# Fitting a minibinder to a bacterial polyketide cyclase-family protein

The site on this target poses a problem of matching shape and polarity at once. Exposed aromatic and aliphatic side chains offer a greasy surface, but lysines, arginines and backbone groups lie among them, and any polar group that a binder covers needs a partner to replace water. The target is a bacterial protein, or possibly one domain of it, from the polyketide cyclase/dehydrase and lipid transport family.

Target sequence: MILRDSVKIEAAPEAVFGFFEDMESNYLEWHPDHVVFQWVSGRGLKEGNAFYFEEYIRGKLFKKRVAFTRITPGRHIEFAPTFWLMRFFLPRMLFRMEPQPGGCEFIAEIHLRLGPLARRANAKDLDAVREHMRVEGVNIKRIVEARADGSLGEGE

Starting binder, 67 residues: QYERLKRLFAFFVDEDDDDDVDEAFDVFLPMYRQYKDDNDDDDDDDDDDDFIKFMLELFRAMIFYFD

All structures and binding outcomes here came from a computational prediction, and none was measured.

At the start, the binder's first helix and following loop lay against target Phe88 and the stretch from Arg113 to Arg119. Its second helix covered target Trp84, Leu85, Phe88 and Phe89, and its third ran across that patch toward target Asn122 and Phe62. Every swap was made in the binder, and each round was compared with the parent sequence, meaning the best design up to that point.

## 1. Phe11→Ile, Phe28→Ile and Arg60→Ser

Phe11, in the first helix, rested on target Pro116, while Phe28, in the second, met target Leu85, Phe88 and Phe89. Arg60, in the third, hydrogen-bonded to target Asn122 and the backbone of Ala121. Predicted binding was about the same, and the parent sequence stayed.

Ile11 only grazed target Gly115, Ile28 no longer reached Phe88, and Ser60 had no lasting partner. Binder Ile52 and Leu58 also lost contact, but fresh contacts from binder Phe12, Val13 and Asp20 may have compensated.

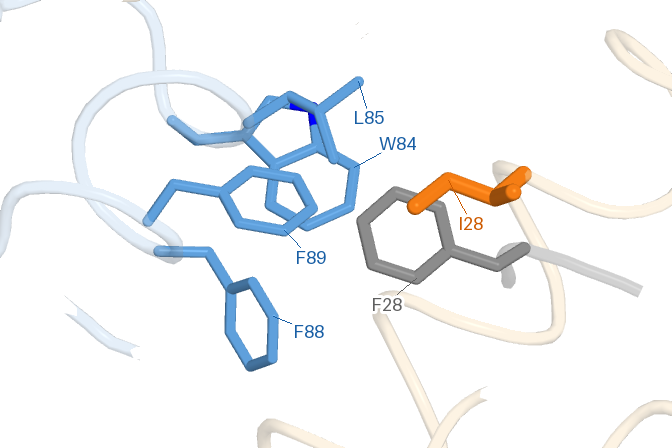
Phe28→Ile beside target Trp84, Leu85, Phe88 and Phe89, with the old side chain gray, the new one orange and target residues blue. The close-ups each come from a single predicted structure, whose polar contacts are dashed; a bond that most other predictions lack is treated as absent in the text.

## 2. Ile63→Leu

Late in the third helix, Ile63 touched target Phe89 and Leu90, and its backbone hydrogen-bonded to target Lys64. The modelled interface deteriorated, so the swap was dropped.

Leucine kept the hydrogen bond but lost the hydrophobic contacts, and neighbouring binder Phe64 came away from target Asn122 and Leu126. Moving the side chain's branch point outward may have changed how this end of the helix sat.

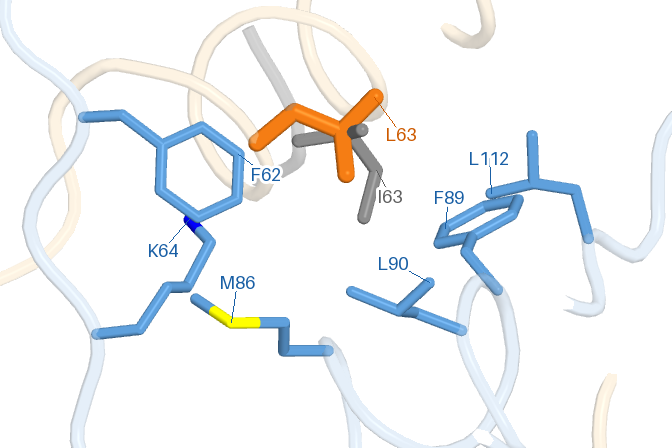
Ile63→Leu among target Lys64, Phe89, Leu90 and Leu112.

## 3. Val13→Ile

Val13, at the end of the first helix, lay against target Phe88 and Arg113. Predicted binding was stronger with isoleucine, and this variant became the parent sequence.

The partners were unchanged. The added carbon probably filled the space between the aromatic ring and the arginine more snugly, while preserving valine's branched shape.

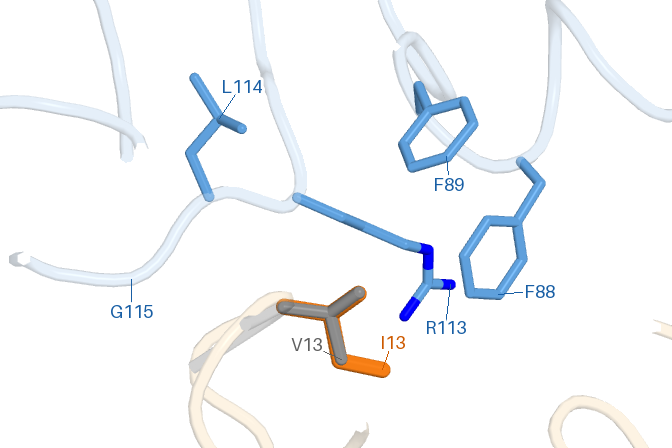
Val13→Ile near target Phe88, Phe89 and Arg113.

## 4. Phe28→Tyr and Met31→Trp

Both positions were in the second helix, where Phe28 contacted target Leu85, Phe88 and Phe89, and Met31 just brushed Leu85. The pair was expected to hurt badly and was discarded.

Tyr28 kept the same partners and hydrogen-bonded to the backbone of target Leu85, while Trp31 settled against that residue. However, binder Leu58 lost target Leu85 and Phe89. The extra bulk may have crowded the third helix, though neither swap could be blamed individually.

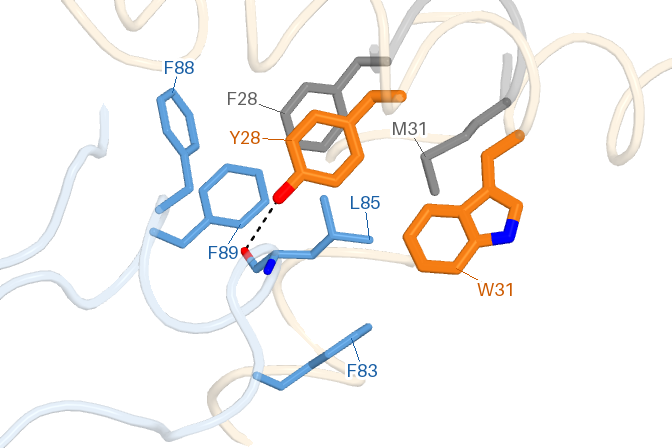
Phe28→Tyr and Met31→Trp with target Phe83, Leu85, Phe88 and Phe89.

## 5. Glu15→Gln, Leu58→Pro and Arg60→Met

Glu15, in the first loop, formed a salt bridge with target Arg113. In the third helix, Leu58 touched target Leu85 and Phe89, and Arg60 hydrogen-bonded to target Ala121 and Asn122. By the model, this variant was far less likely to bind, and it was set aside.

No reliable bound arrangement emerged. Proline was a natural suspect because it interrupts a helix's backbone hydrogen bonding, but the other swaps removed charged groups and could have contributed.

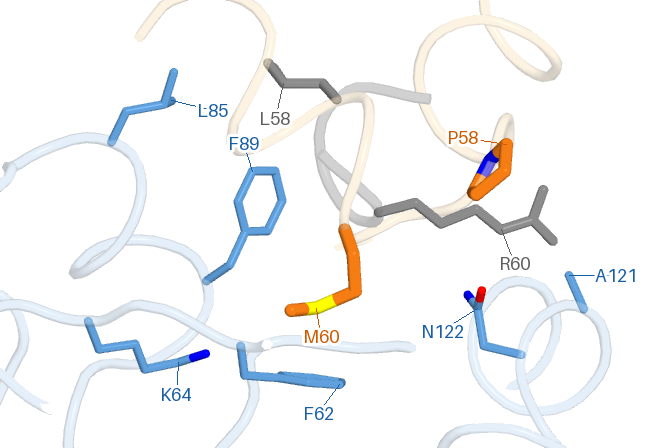
Arg60→Met and Leu58→Pro laid onto the earlier design's pose, near target Leu85, Phe89, Ala121 and Asn122.

## 6. Met31→Ile and Met62→Trp

Met31 lay at the fringe of target Leu85, whereas Met62, in the third helix, nestled among target Phe83, Leu85, Met86 and Phe89. The modelled interaction got much weaker, and the parent sequence was retained.

Ile31 remained peripheral. Trp62 gained a backbone hydrogen bond to target Lys64 but lost Phe89, and binder Leu58 lost target Leu85. A rigid indole may have fitted poorly where a flexible chain had been, although the swap at 31 left the cause uncertain.

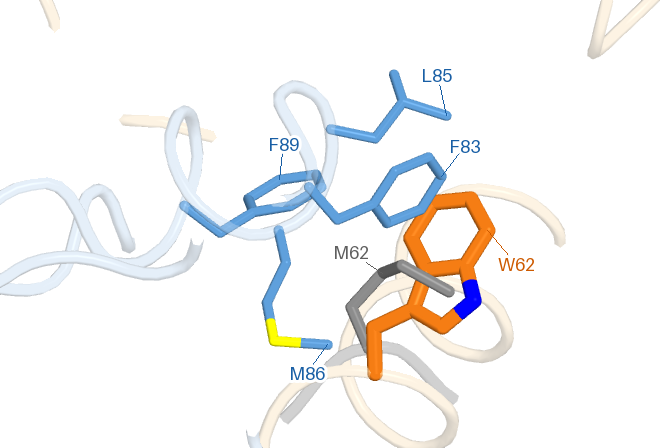
Met62→Trp among target Phe83, Leu85, Met86 and Phe89.

## 7. Phe28→Met

This round changed only the ring that faced target Leu85, Phe88 and Phe89. Predicted binding was weaker, so phenylalanine stayed.

Methionine reached the same residues, so the contacts alone did not explain the result. Its flexible, unbranched chain may have filled the space less firmly than phenylalanine or the isoleucine of round 1.

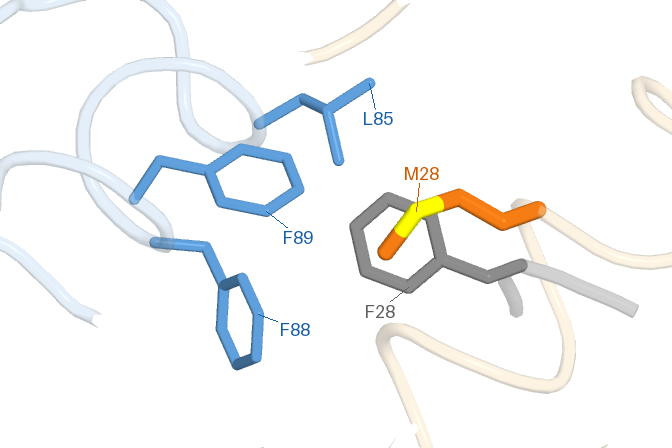
Phe28→Met facing target Leu85, Phe88 and Phe89.

## 8. Ile13→Thr and Met31→Phe

Ile13 sat against target Phe88 and Arg113, and Met31 had only a glancing contact with target Leu85. Together the swaps made binding much less likely in the model, and neither was kept.

The binder could not be placed with confidence. Threonine may have brought an unwelcome hydroxyl into a nonpolar contact, or phenylalanine may have crowded the second helix's surroundings.

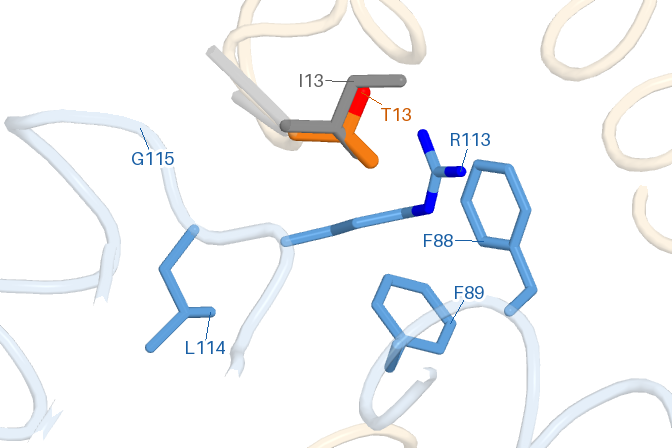
Ile13→Thr near target Phe88, Phe89 and Arg113.

## 9. Ile13→Glu

A single swap put an acid in place of the isoleucine touching target Phe88 and Arg113. Predicted binding was far weaker, and Ile13 remained.

Again the model found no dependable pose. Although an arginine was nearby, covering a carboxylate beside Phe88 probably cost more than a salt bridge could repay. Together with the valine and threonine variants, this suggested that position 13 served as a hydrophobic anchor.

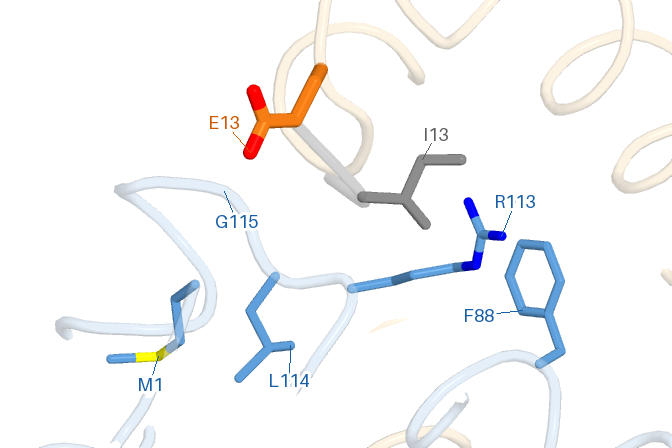
Ile13→Glu laid onto the earlier design's pose, near target Phe88, Arg113 and Leu114.

## 10. Phe11→Tyr

The ring of Phe11 leaned on target Pro116. Adding a hydroxyl left the modelled interface essentially unchanged, and the swap was not adopted in this round.

Tyr11 made the same contact. Either ring can stack against proline, and the hydroxyl apparently found no partner on the target.

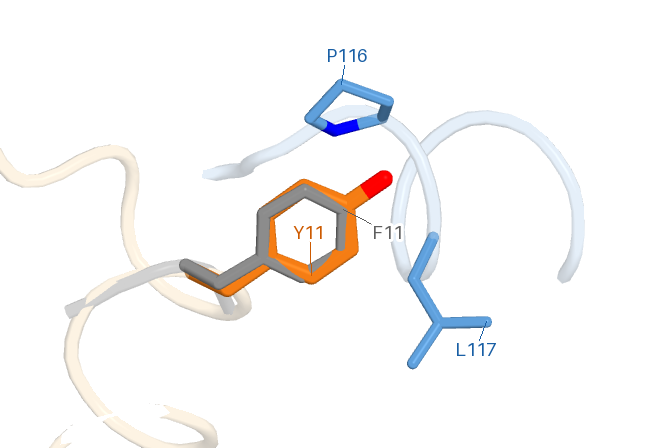
Phe11→Tyr beside target Pro116 and Leu117.

## 11. Ile63→Val

Ile63 contacted target Phe89 and Leu90, with a backbone hydrogen bond to target Lys64. Shortening it was expected neither to help nor to hurt, so the parent sequence stood.

Valine kept the hydrogen bond and traded the hydrophobic partners for target Leu112, while binder Phe66 reached target Lys60. Unlike leucine, valine branches at the beta carbon as isoleucine does, which may explain why it was tolerated.

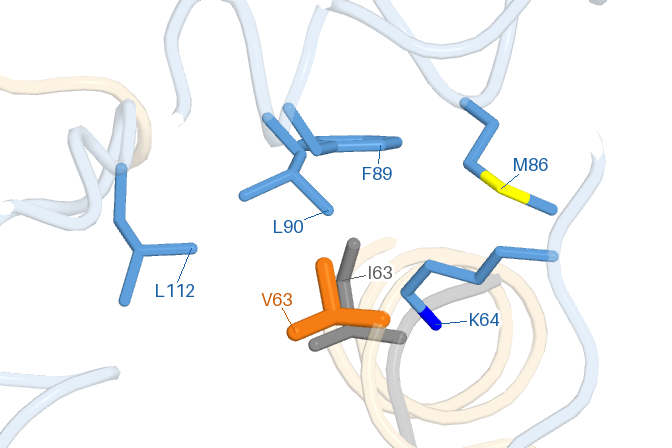
Ile63→Val among target Lys64, Phe89, Leu90 and Leu112.

## 12. Ile52→Met

Ile52, early in the third helix, touched target Leu117. The model showed little change in binding, and isoleucine was retained.

Methionine only skimmed Leu117. That a looser contact cost so little suggested that this edge of the interface contributed modestly.

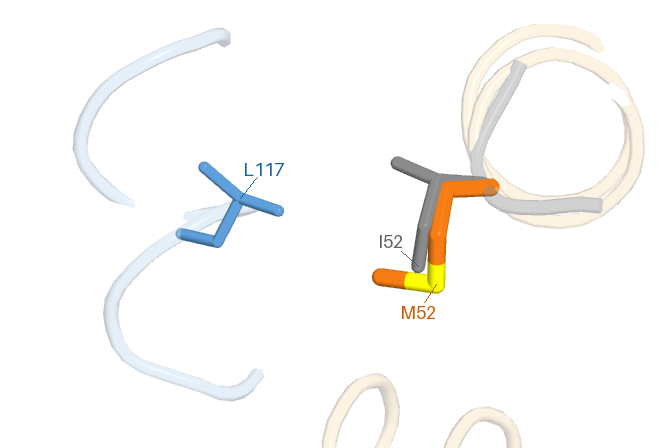
Ile52→Met next to target Leu117.

## 13. Ile52→Leu

The same contact with target Leu117 was next given to leucine. Predicted binding held level, and the parent sequence did not change.

Leu52 kept the contact, so the position seemed indifferent to branching. Farther along, binder Ile63 lost its hydrogen bond to target Lys64 at no evident cost.

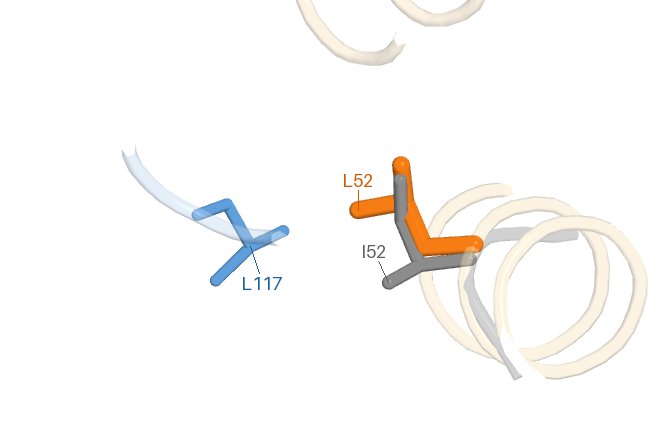
Ile52→Leu next to target Leu117.

## 14. Met62→Gln, Tyr65→Asn and Asp67→Asn

Met62 lay among target Phe83, Leu85, Met86 and Phe89. In the binder's tail, Tyr65 lightly touched target Leu61, Phe62 and Lys63, while Asp67 had no stable partner. The modelled interface improved, and all three swaps entered the parent sequence.

Gln62 kept methionine's contacts and added a hydrogen bond to the backbone of target Met86. Asn65 hydrogen-bonded to the backbone of target Leu61, and Asn67 stayed free. Binder Phe66 gained target Lys60, while binder Ile63 lost its bond to target Lys64. Amides pairing with exposed backbone plausibly accounted for the gain, but no swap was tested alone.

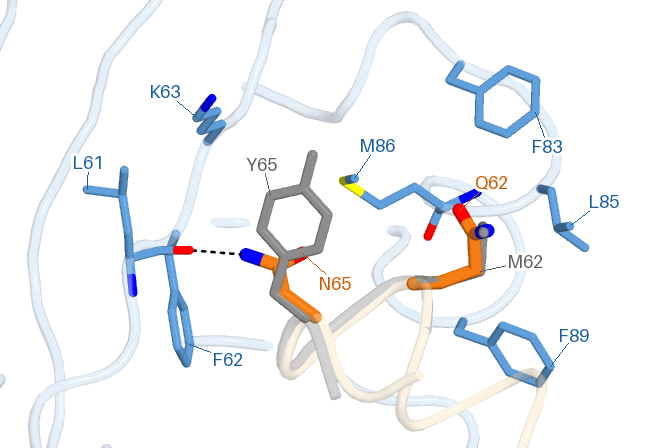
Met62→Gln and Tyr65→Asn with target Leu61, Phe62, Phe83, Leu85, Met86 and Phe89.

## 15. Phe11→Tyr and Asp20→Ile

Phe11 still rested on target Pro116, and Asp20, in the second helix, made no persistent contact with the target. The modelled interaction got stronger, and both swaps were carried forward.

Tyr11 stayed on Pro116, while Ile20 came just within reach of target Arg113. Tyrosine alone had been neutral in round 10, which pointed toward position 20, though the parent sequence had since changed. The contacts explained little, but removing a charge from an acidic stretch may have steadied the helix.

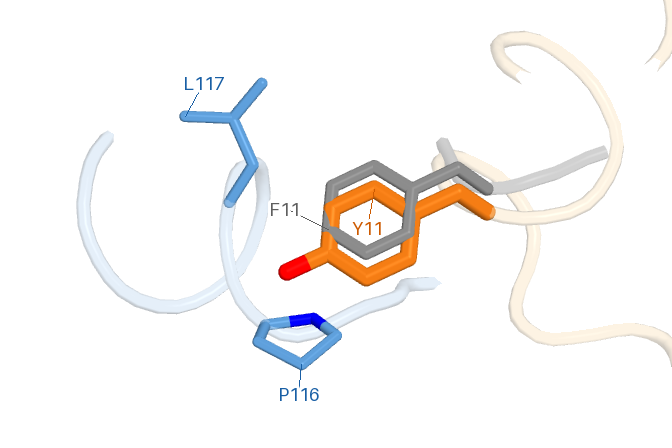
Phe11→Tyr beside target Pro116 and Leu117.

## 16. Met55→Trp

Met55, in the third helix, lay against target Phe89. With tryptophan there, the modelled interface deteriorated sharply, and the swap was rejected.

Trp55 still touched Phe89, but binder Phe28 lost that residue and picked up target Trp84. Binder Gln62 lost both target Phe83 and its hydrogen bond to Met86. The large ring probably displaced the side chains that shared this patch.

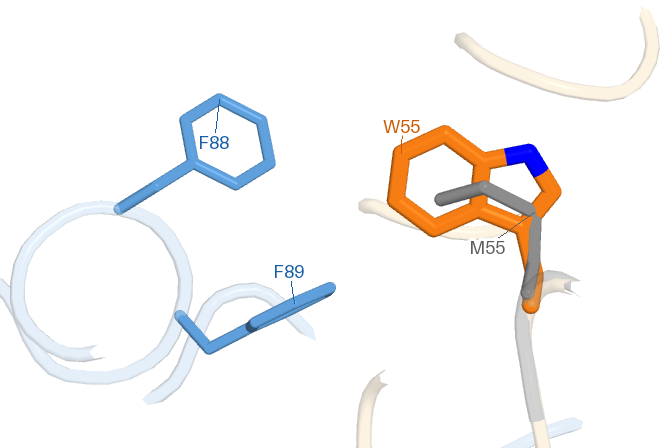
Met55→Trp near target Phe88 and Phe89.

## 17. Asp14→Gly and Val27→Ile

Asp14, in the first loop, touched target Gly115 and formed a salt bridge with Arg119, while Val27, in the second helix, met target Trp84. Predicted binding hardly moved, and the parent sequence was kept.

Ile27 stayed on Trp84, and Gly14 gave up the salt bridge. Binder Ile13 gained a backbone hydrogen bond with target Leu114, and binder Tyr11 reached target Leu117. These may have offset the missing charge pair and binder Leu56's loss of target Ala118.

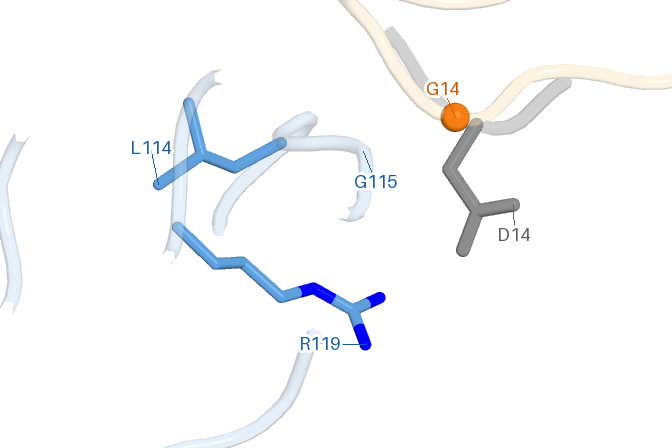
Asp14→Gly near target Leu114, Gly115 and Arg119.

## 18. Glu15→Ala, Ala24→Gly and Leu56→Trp

Glu15 paired with target Arg113, Ala24 in the second helix touched target Phe88, and Leu56 in the third covered target Ala118 and Ala121. The combination was expected to hurt severely and was not kept.

Ala15 lost the salt bridge, Gly24 scarcely reached Phe88, and Trp56 retained only Ala121. Binder Phe59 also lost target Asn122, and binder Arg60 lost its bond to target Ala121. Tryptophan may have propped the helix away, but the lost charge and a helix-weakening glycine were also credible causes.

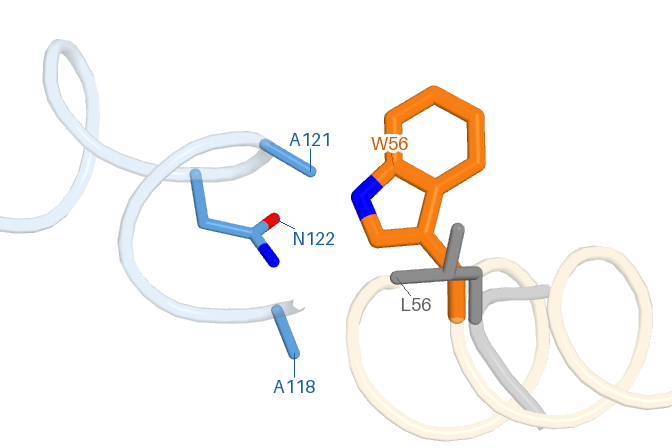
Leu56→Trp against target Ala118, Ala121 and Asn122.

## What the target wants from a binder

The best design was the parent sequence from round 15, carrying Phe11→Tyr, Val13→Ile, Asp20→Ile, Met62→Gln, Tyr65→Asn and Asp67→Asn. Its predicted binding was far stronger than the starting binder's, and its interface was modelled with confidence.

Final binder: QYERLKRLFAYFIDEDDDDIVDEAFDVFLPMYRQYKDDNDDDDDDDDDDDFIKFMLELFRAQIFNFN

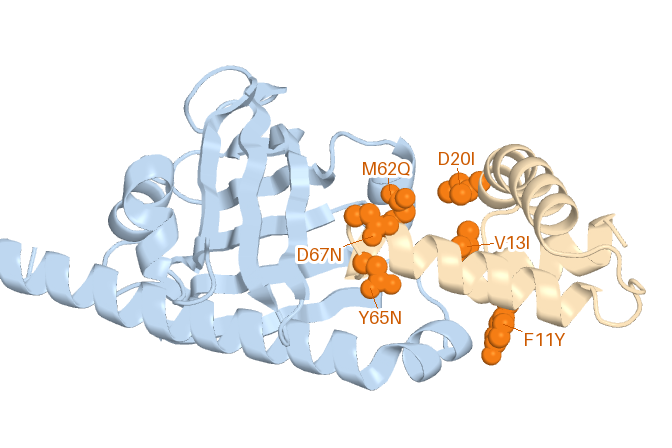
The whole final complex, with the target pale blue, the binder pale orange and side chains that differ from the start as orange spheres.

The predictions favored close hydrophobic coverage of target Leu85, Phe88 and Phe89, supplied chiefly by binder Ile13, Phe28, Met55, Leu58 and Phe59. Single swaps supported isoleucine over valine or glutamate at 13, phenylalanine over methionine at 28, methionine over tryptophan at 55, and a beta-branched residue at 63. Binder Phe9, Phe12, Phe59 and Phe64 provided aromatic contacts but were never varied.

Around that core, the model favored glutamine at 62 and asparagine at 65, both able to reach target backbone, and isoleucine at 20, although each arrived with other swaps. Binder positions 11 and 52 accepted similar side chains. The polar contacts of binder Asp14 and Arg60 could be lost in otherwise altered variants, while Glu15's salt bridge was removed only in combinations that fared poorly.

The predictions argued most directly against charge at binder position 13 and extra bulk at 55. Proline in the third helix, tryptophan at 56 or 62, and changes at 31 also deserved caution, though none was isolated. Overall, the model preferred side chains that fitted the hydrophobic patch without pushing their neighbours off it.